The surface this binder covers is a patch on a hotdog-fold protein, made of one β-strand, parts of its helices and some nearby loops. The protein is an AfsA-related hotdog domain-containing protein from Streptomyces buecherae, and the sequence shown may be only one domain of it.

Target sequence: MVVSEPAEAAPYGRFVTQLLASTYHRVFAAEGGDHLSGMLLLEAMRQTALLAAGRTYGLTPSRATMATSRVLFRARAEPGLPLTCTAVPGPLGRDAPQRPSVPVTVTLTQYGRRVAEATSTVLQDF

The binder is a 64-residue miniprotein whose four strands are joined by loops, with a run of aspartates at its front end.

Starting binder sequence: DDDDDDDDDDVLYMWEIRAERVDDNGEVYRAEARRIDPNGRASPWKTYYYERDPNLGLFIFREN

In the starting model, the binder's first strand lies alongside the target strand spanning Ala64 to Phe73. Backbone hydrogen bonds join binder Trp15 to target Val71, Ile17 to Ser69 and Ala19 to Ala67. Binder strand 4 faces the target helix that carries Met39 and Glu43. The target patch is both greasy (Leu42, Leu72, Phe73) and positively charged (Arg70, Arg74, Arg76).

Structures and binding outcomes alike come from a prediction model's assessment of the interface, not from measurement, so whether any of these designs really binds is unknown. Each mutant below is compared with the incumbent, the best design so far, and replaces it only if it is predicted to bind better.

Q: Does p.Phe61Leu, in binder strand 4, make this binder a weaker predicted binder of the target?
A: No, predicted binding is unchanged, and the starting design stays the incumbent. Phe61 only grazes target Met39, and Leu61 does the same. Both side chains are hydrophobic, and with so light a contact the loss of the aromatic ring probably costs little.

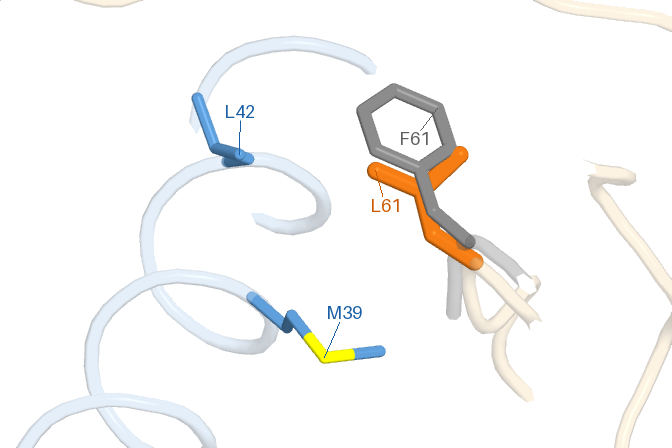
Close-up of p.Phe61Leu, with the old side chain in gray, the new one in orange, and target residues Met39 and Leu42 in blue. Each close-up shows one of several predicted models, with close polar atoms joined by dashes; some don't hold up in repeat predictions, and the text doesn't count them.

Q: True or false: the p.Arg18Lys variant, changed in the middle of binder strand 1, is predicted to bind the target less tightly than the incumbent does.
A: False; predicted binding is roughly equal, and the incumbent stays. Arg18 lies at the margin of target Ala67 and Thr68, touching both lightly, and Lys18 keeps the same faint contacts. The mutation also preserves the positive charge, which may be why so little changes.

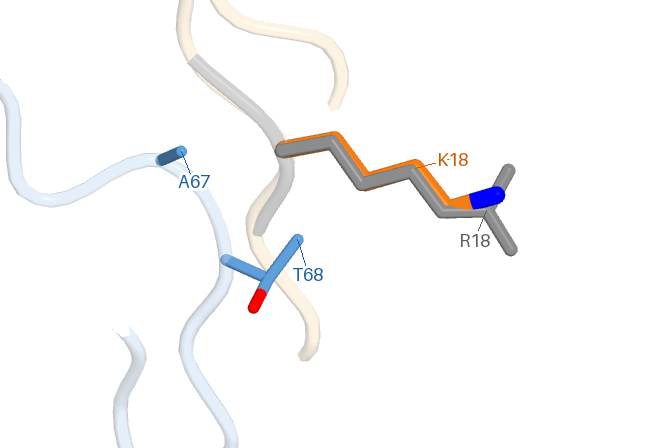
Close-up of p.Arg18Lys beside target residues Ala67 and Thr68.

Q: Does the p.Tyr50Trp variant, changed in binder strand 3, enhance predicted binding of the binder to the target?
A: No, predicted binding is unaltered, and the incumbent keeps its tyrosine. Tyr50 rests against target Arg46. Trp50 gives that up for a slight touch on Met66, while binder Leu58 gains a contact with target Val2. The gain at Leu58 may offset the loss at position 50.

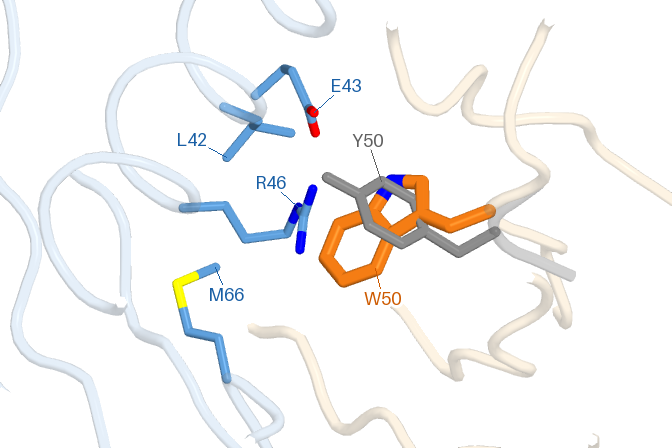
Close-up of p.Tyr50Trp with target residues Leu42, Glu43, Arg46 and Met66.

Q: True or false: p.Tyr13Gly, in the loop leading into binder strand 1, together with p.Glu16Asp, in that strand, strengthens predicted binding to the target.
A: True, predicted binding improves, and both mutations enter the incumbent. Tyr13 stacks against target Phe73 and shares a backbone hydrogen bond with it; Gly13 keeps only the hydrogen bond. Asp16 maintains the salt bridge that Glu16 makes with target Arg70, since both are acidic. The binder also shifts: Val11 now meets Phe73 and Leu58 meets Val2, while Leu12 loses its backbone hydrogen bond with Phe73 and its contact with Arg74. Removing the bulky ring may let the neighbors resettle, but this mutant cannot divide the credit between its two mutations.

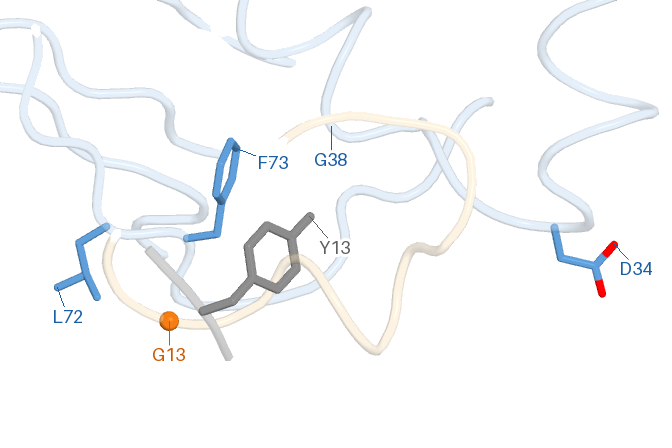
Close-up of p.Tyr13Gly with target residues Asp34, Gly38, Leu72 and Phe73.

Q: Could you give me your best estimate of whether p.Arg18His, in binder strand 1, strengthens, weakens or preserves predicted binding to the target?
A: Preserves it, by this estimate, so Arg18 remains in the incumbent. In this incumbent Arg18 lies against target Thr68, and His18 does too. Binder Tyr29 gains a side-chain hydrogen bond to the backbone of target Ala64, without a visible benefit overall. With lysine also tolerated earlier, position 18 seems undemanding.

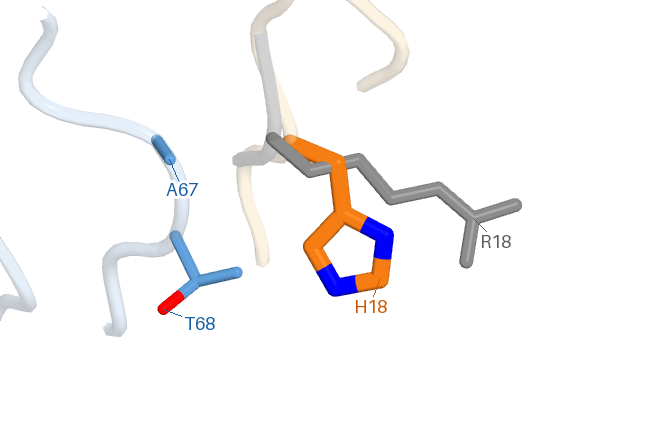
Close-up of p.Arg18His with target residues Ala67 and Thr68.

Q: Does p.Met14Lys, at the start of binder strand 1, make this binder a weaker predicted binder of the target?
A: No, predicted binding is unchanged, and Met14 stays in the incumbent. Met14 covers target Arg70 and Leu72. Lys14 still lies along Arg70 but brings a second positive charge close to it and gives up Leu72; binder Val11 also loses Phe73. Those look like losses, and the contacts do not show what makes up for them.

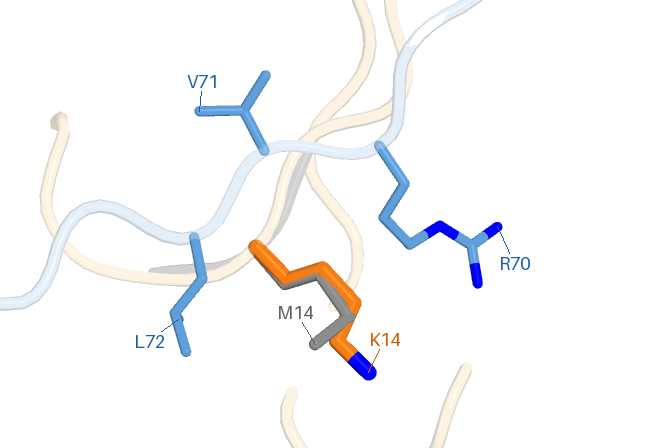
Close-up of p.Met14Lys with target residues Arg70, Val71 and Leu72.

Q: True or false: the variant carrying p.Gly13Leu, in the loop before binder strand 1, and p.Leu56Tyr, in the loop before strand 4, is predicted to bind the target less tightly than the incumbent does.
A: True, it is predicted to bind less tightly, and neither mutation is kept. Leu13 retains the backbone hydrogen bond with target Phe73 and adds side-chain contact there. Tyr56 reaches target Val27, where Leu56 has no lasting contact. Yet the binder shifts, and Val11 and Leu12 both leave Phe73, although Leu12 gains Arg74. Bulk at position 13 may be crowding those neighbors, but with two mutations present the cause stays open.

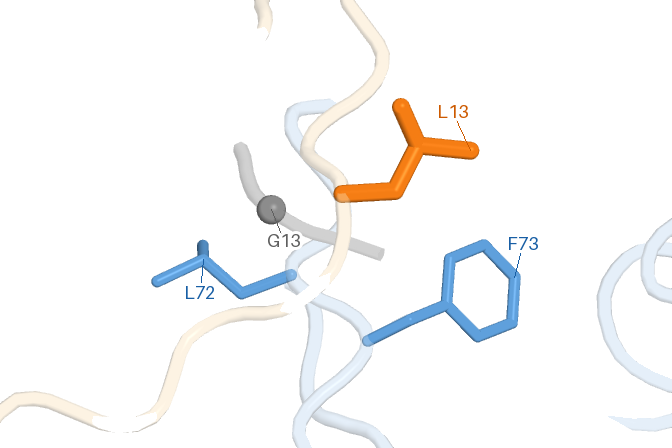
Close-up of p.Gly13Leu with target residues Leu72 and Phe73.

Q: Does the p.Asp9Ala variant, changed in the binder's front loop, enhance predicted binding of the binder to the target?
A: No, predicted binding is unaltered, and Asp9 stays in the incumbent. Asp9 forms a salt bridge with target Arg76; Ala9 has no charge to offer and makes no lasting contact. That this loss goes unpunished suggests the salt bridge contributes little here.

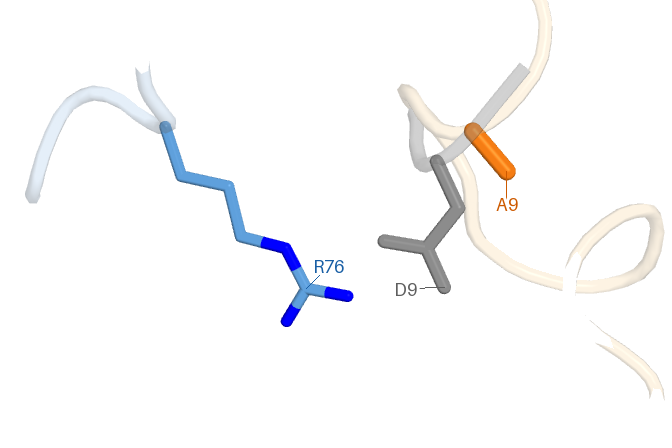
Close-up of p.Asp9Ala with target residue Arg76.

Q: True or false: p.Tyr50Phe, in binder strand 3, strengthens predicted binding to the target.
A: False; predicted binding is essentially unchanged, and the incumbent retains Tyr50. The tyrosine lies against target Arg46, whereas Phe50 turns to Met39, and binder Leu58 gains a contact with Glu43. Phenylalanine lacks only tyrosine's hydroxyl, so that group is probably not essential. Tryptophan was also neutral at this position, on the earlier background.

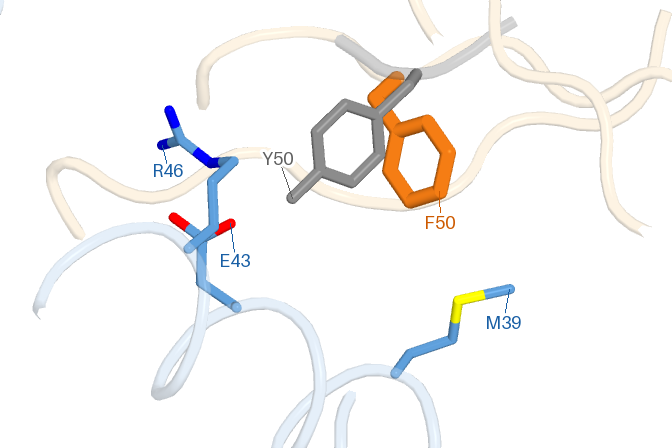
Close-up of p.Tyr50Phe with target residues Met39, Glu43 and Arg46.

Q: Could you give me your best estimate of whether p.Leu56Tyr on its own, in the loop before binder strand 4, strengthens, weakens or preserves predicted binding to the target?
A: Preserves it, by this estimate, and Leu56 remains. Neither Leu56 nor Tyr56 holds a lasting contact with the target in this comparison. Because this mutation is neutral alone, suspicion for the weaker double mutant shifts toward p.Gly13Leu, though the pair could still act together.

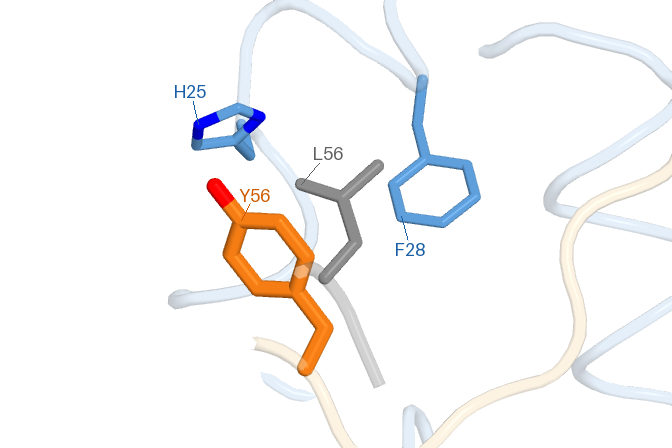
Close-up of p.Leu56Tyr with target residues His25 and Phe28.

Q: Does p.Ala19Ile, in binder strand 1, make this binder a weaker predicted binder of the target?
A: No, predicted binding is unchanged, and Ala19 stays in the incumbent. Both residues keep the backbone hydrogen bond with target Ala67, which does not depend on the side chain. Binder Val11 loses Phe73 and Tyr29 loses Thr65, yet the outcome holds, perhaps because the strand pairing survives.

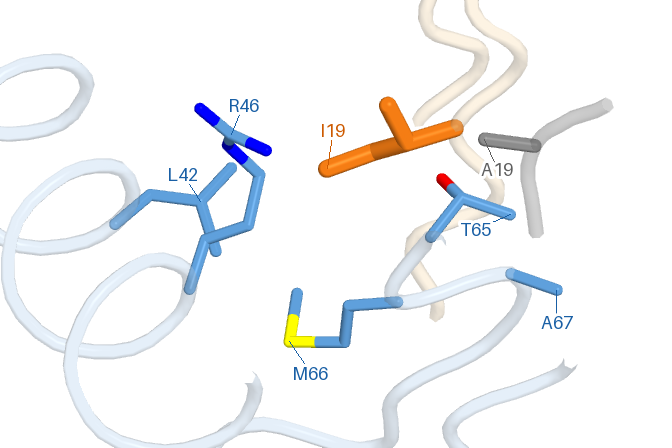
Close-up of p.Ala19Ile with target residues Leu42, Arg46, Thr65, Met66 and Ala67.

Q: True or false: the p.Asp9Phe variant, changed in the binder's front loop, is predicted to bind the target less tightly than the incumbent does.
A: False; it is predicted to bind more tightly, and Phe9 joins the incumbent. The salt bridge from Asp9 to target Arg76 disappears, and Phe9 settles against Gly38 and Leu42 instead. The binder shifts, so that Asp10 contacts and hydrogen-bonds His35 and makes a backbone hydrogen bond to Arg76, while Val11 leaves Phe73. An aromatic, hydrophobic side chain plausibly suits the greasy Leu42 better than a charged one. Alanine, which is small, brought no such gain.

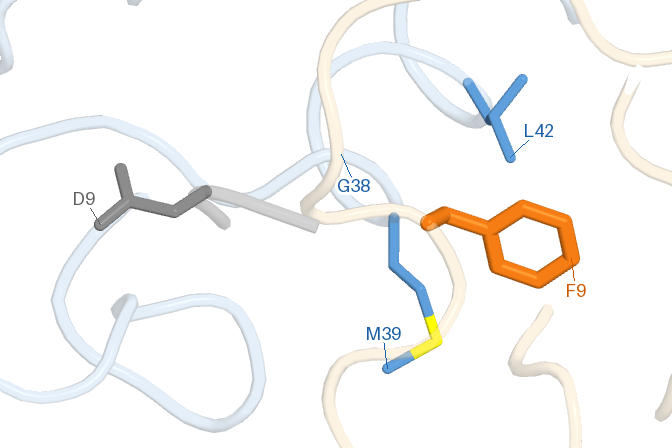
Close-up of p.Asp9Phe, the old binder laid onto the new pose, with target residues Gly38, Met39 and Leu42.

Q: Does the p.Asp24Gln variant, changed in the loop between binder strands 1 and 2, enhance predicted binding of the binder to the target?
A: Yes, it enhances predicted binding, and Gln24 joins the incumbent. Asp24 has no lasting contact with the target, and Gln24 merely comes near Phe126. The mutation removes a negative charge, but the contacts do not explain the improvement.

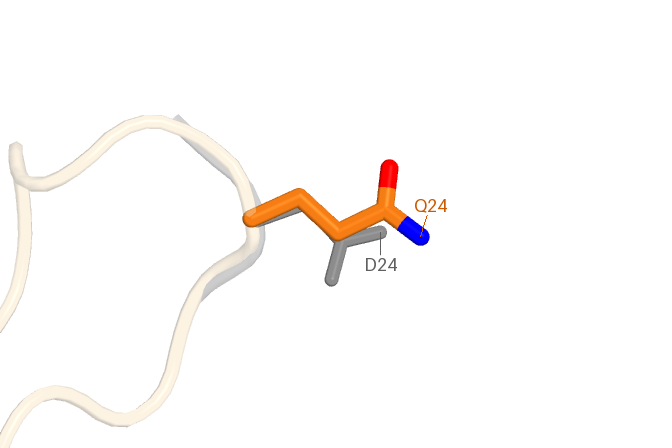
Close-up of p.Asp24Gln, where no target residue is close enough to be drawn.

Q: True or false: p.Met14Arg, in binder strand 1, together with p.Leu58Ile, in strand 4, strengthens predicted binding to the target.
A: False; predicted binding gets weaker, and both mutations are dropped. Met14 covers target Arg70 and Leu72, but Arg14 keeps only Leu72. Leu58 touches Val2, Phe28 and Glu43, but Ile58 keeps only Glu43. Binder Arg21 also leaves Phe126 and ends up near Arg63, a like charge, while Arg34 is no longer close to Arg70. Lost hydrophobic contact is a likely factor, but the two mutations cannot be separated here.

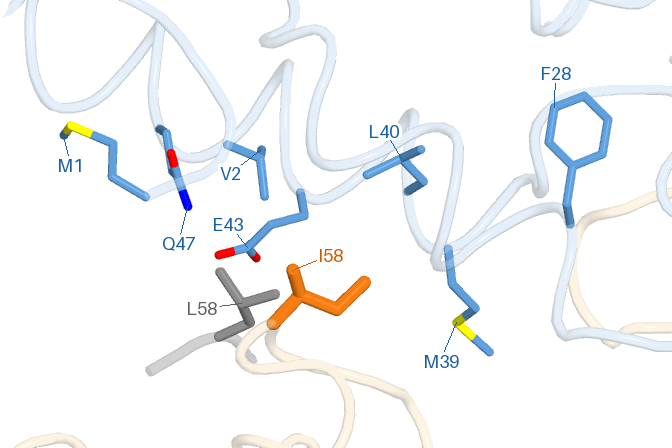
Close-up of p.Leu58Ile with target residues Met1, Val2, Phe28, Met39, Leu40, Glu43 and Gln47.

Q: Could you give me your best estimate of whether p.Asn25His, in the loop between binder strands 1 and 2, strengthens, weakens or preserves predicted binding to the target?
A: Preserves it, by this estimate, and Asn25 stays. Asn25 lies at the rim of the interface, lightly touching target Ser62 and Phe126, and His25 does the same. The larger ring wins no firmer contact, which fits the flat result.

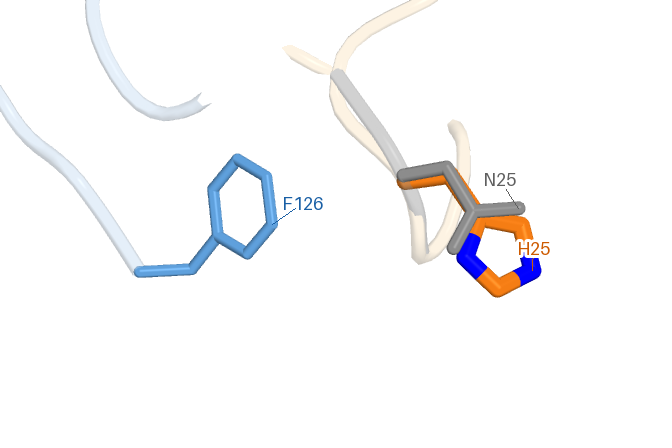
Close-up of p.Asn25His with target residue Phe126.

Q: Does p.Met14Arg alone, in binder strand 1, make this binder a weaker predicted binder of the target?
A: Yes, far weaker by prediction, and Met14 stays in the incumbent. Arg14 keeps target Leu72 but loses Arg70. Binder Arg21 lets go of Asp125 and Phe126, and Arg34 moves away from Arg70. So p.Met14Arg is harmful without p.Leu58Ile. Positive charge alone is not a sufficient reason, since lysine was neutral here on an earlier background; arginine's greater bulk may disturb the neighbors more.

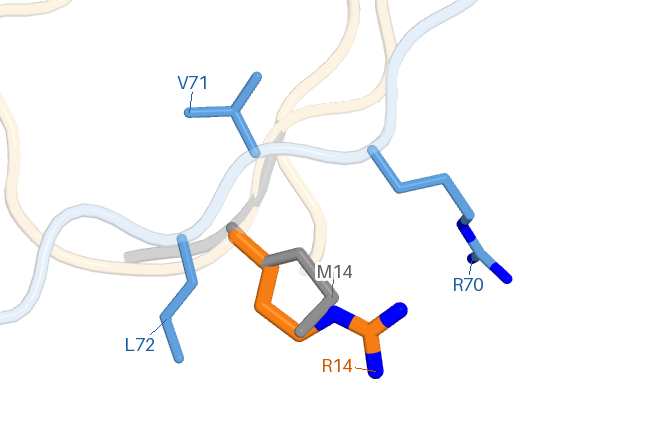
Close-up of p.Met14Arg with target residues Arg70, Val71 and Leu72.

Q: True or false: the p.Ile36Thr variant, changed at the end of binder strand 2, is predicted to bind the target less tightly than the incumbent does.
A: True, it is predicted to bind less tightly, and Ile36 is retained. Ile36 grazes target Arg70, and Thr36, smaller and more polar, loses even that. So slight a contact seems too little to account for the whole drop.

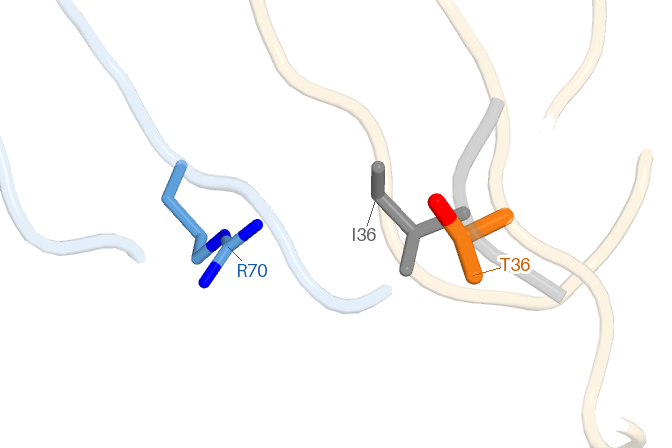
Close-up of p.Ile36Thr with target residue Arg70.

Q: Does the p.Asn55Ala variant, changed in the loop between binder strands 3 and 4, enhance predicted binding of the binder to the target?
A: No, it reduces predicted binding, and Asn55 stays. Neither residue has a lasting contact with the target, and binder Tyr50 even gains a side-chain hydrogen bond to Arg46. The contacts leave this result unexplained.

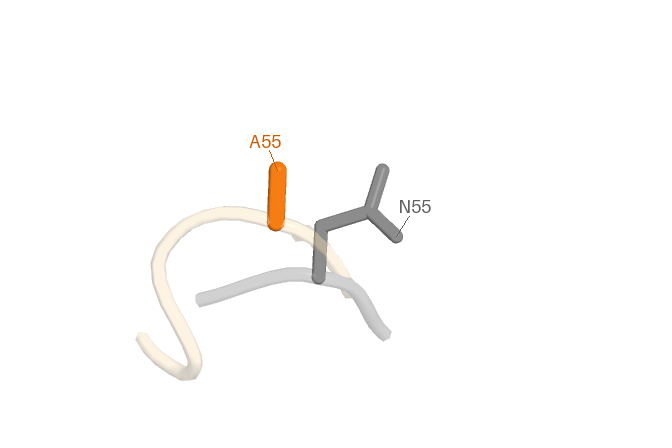
Close-up of p.Asn55Ala, where no target residue is close enough to be drawn.

Q: True or false: p.Trp15Val together with p.Arg18His, both in binder strand 1, strengthens predicted binding to the target.
A: False; predicted binding gets weaker, and neither mutation is kept. Val15 preserves Trp15's backbone hydrogen bond with target Val71 and still meets Phe73, and His18 stays against Thr68. Elsewhere, Phe9 loses Gly38, Leu12 loses Arg74, and two like-charged pairs draw close: binder Asp10 with target Glu31, and binder Arg52 with target Arg46. Since p.Arg18His was neutral alone on an earlier background, the smaller valine is the likelier culprit, though this is not isolated.

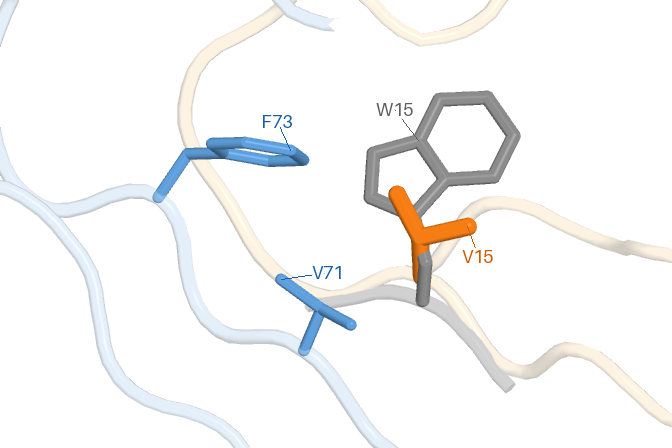
Close-up of p.Trp15Val with target residues Val71 and Phe73.

Q: Which design is the overall best?
A: The incumbent carrying p.Asp9Phe, p.Tyr13Gly, p.Glu16Asp and p.Asp24Gln, which is predicted to bind far better than the starting design.

Final binder sequence: DDDDDDDDFDVLGMWDIRAERVDQNGEVYRAEARRIDPNGRASPWKTYYYERDPNLGLFIFREN

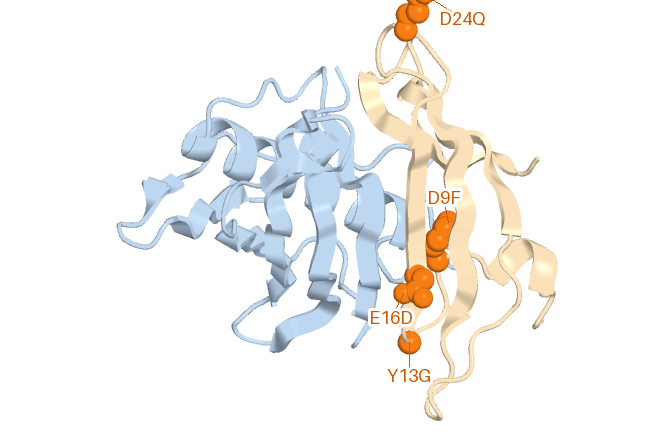
The whole final complex, with the target in pale blue, the binder in pale orange, and the side chains that differ from the start as orange spheres.

Q: What does this target want from a binder, as far as the predictions go?
A: They favor a first strand that pairs with the target strand through the backbone at positions 13, 15, 17 and 19. Around that pairing, position 9 favors a large aromatic side chain against Gly38, Met39 and Leu42; the salt bridge to Arg76 can be spared. Position 13 appears to favor glycine, though both its gain and its reversal come from paired mutations. Position 14 suits methionine, which covers Arg70 and Leu72; lysine is tolerated, but arginine is best avoided. Tryptophan at 15 looks worth keeping against Phe73, with the doubt that its replacement was tested only in a pair. An acid at 16 keeps a salt bridge with Arg70, and aspartate does this in the best design.

Leu58, against Val2, Phe28 and Glu43, is a sensible residue to keep, although isoleucine was never tested there alone. Positions 18, 19, 25, 50, 56 and 61 accept the single changes tried, so they offer room for other needs. Ile36 and Asn55 are better left alone, and glutamine is favored at 24, even though direct contacts do not fully explain these three. The broader lesson is to preserve the strand pairing, place hydrophobic bulk where the target is greasy, and watch how each mutation moves its neighbors: a new contact at one position does not guarantee a better predicted binder.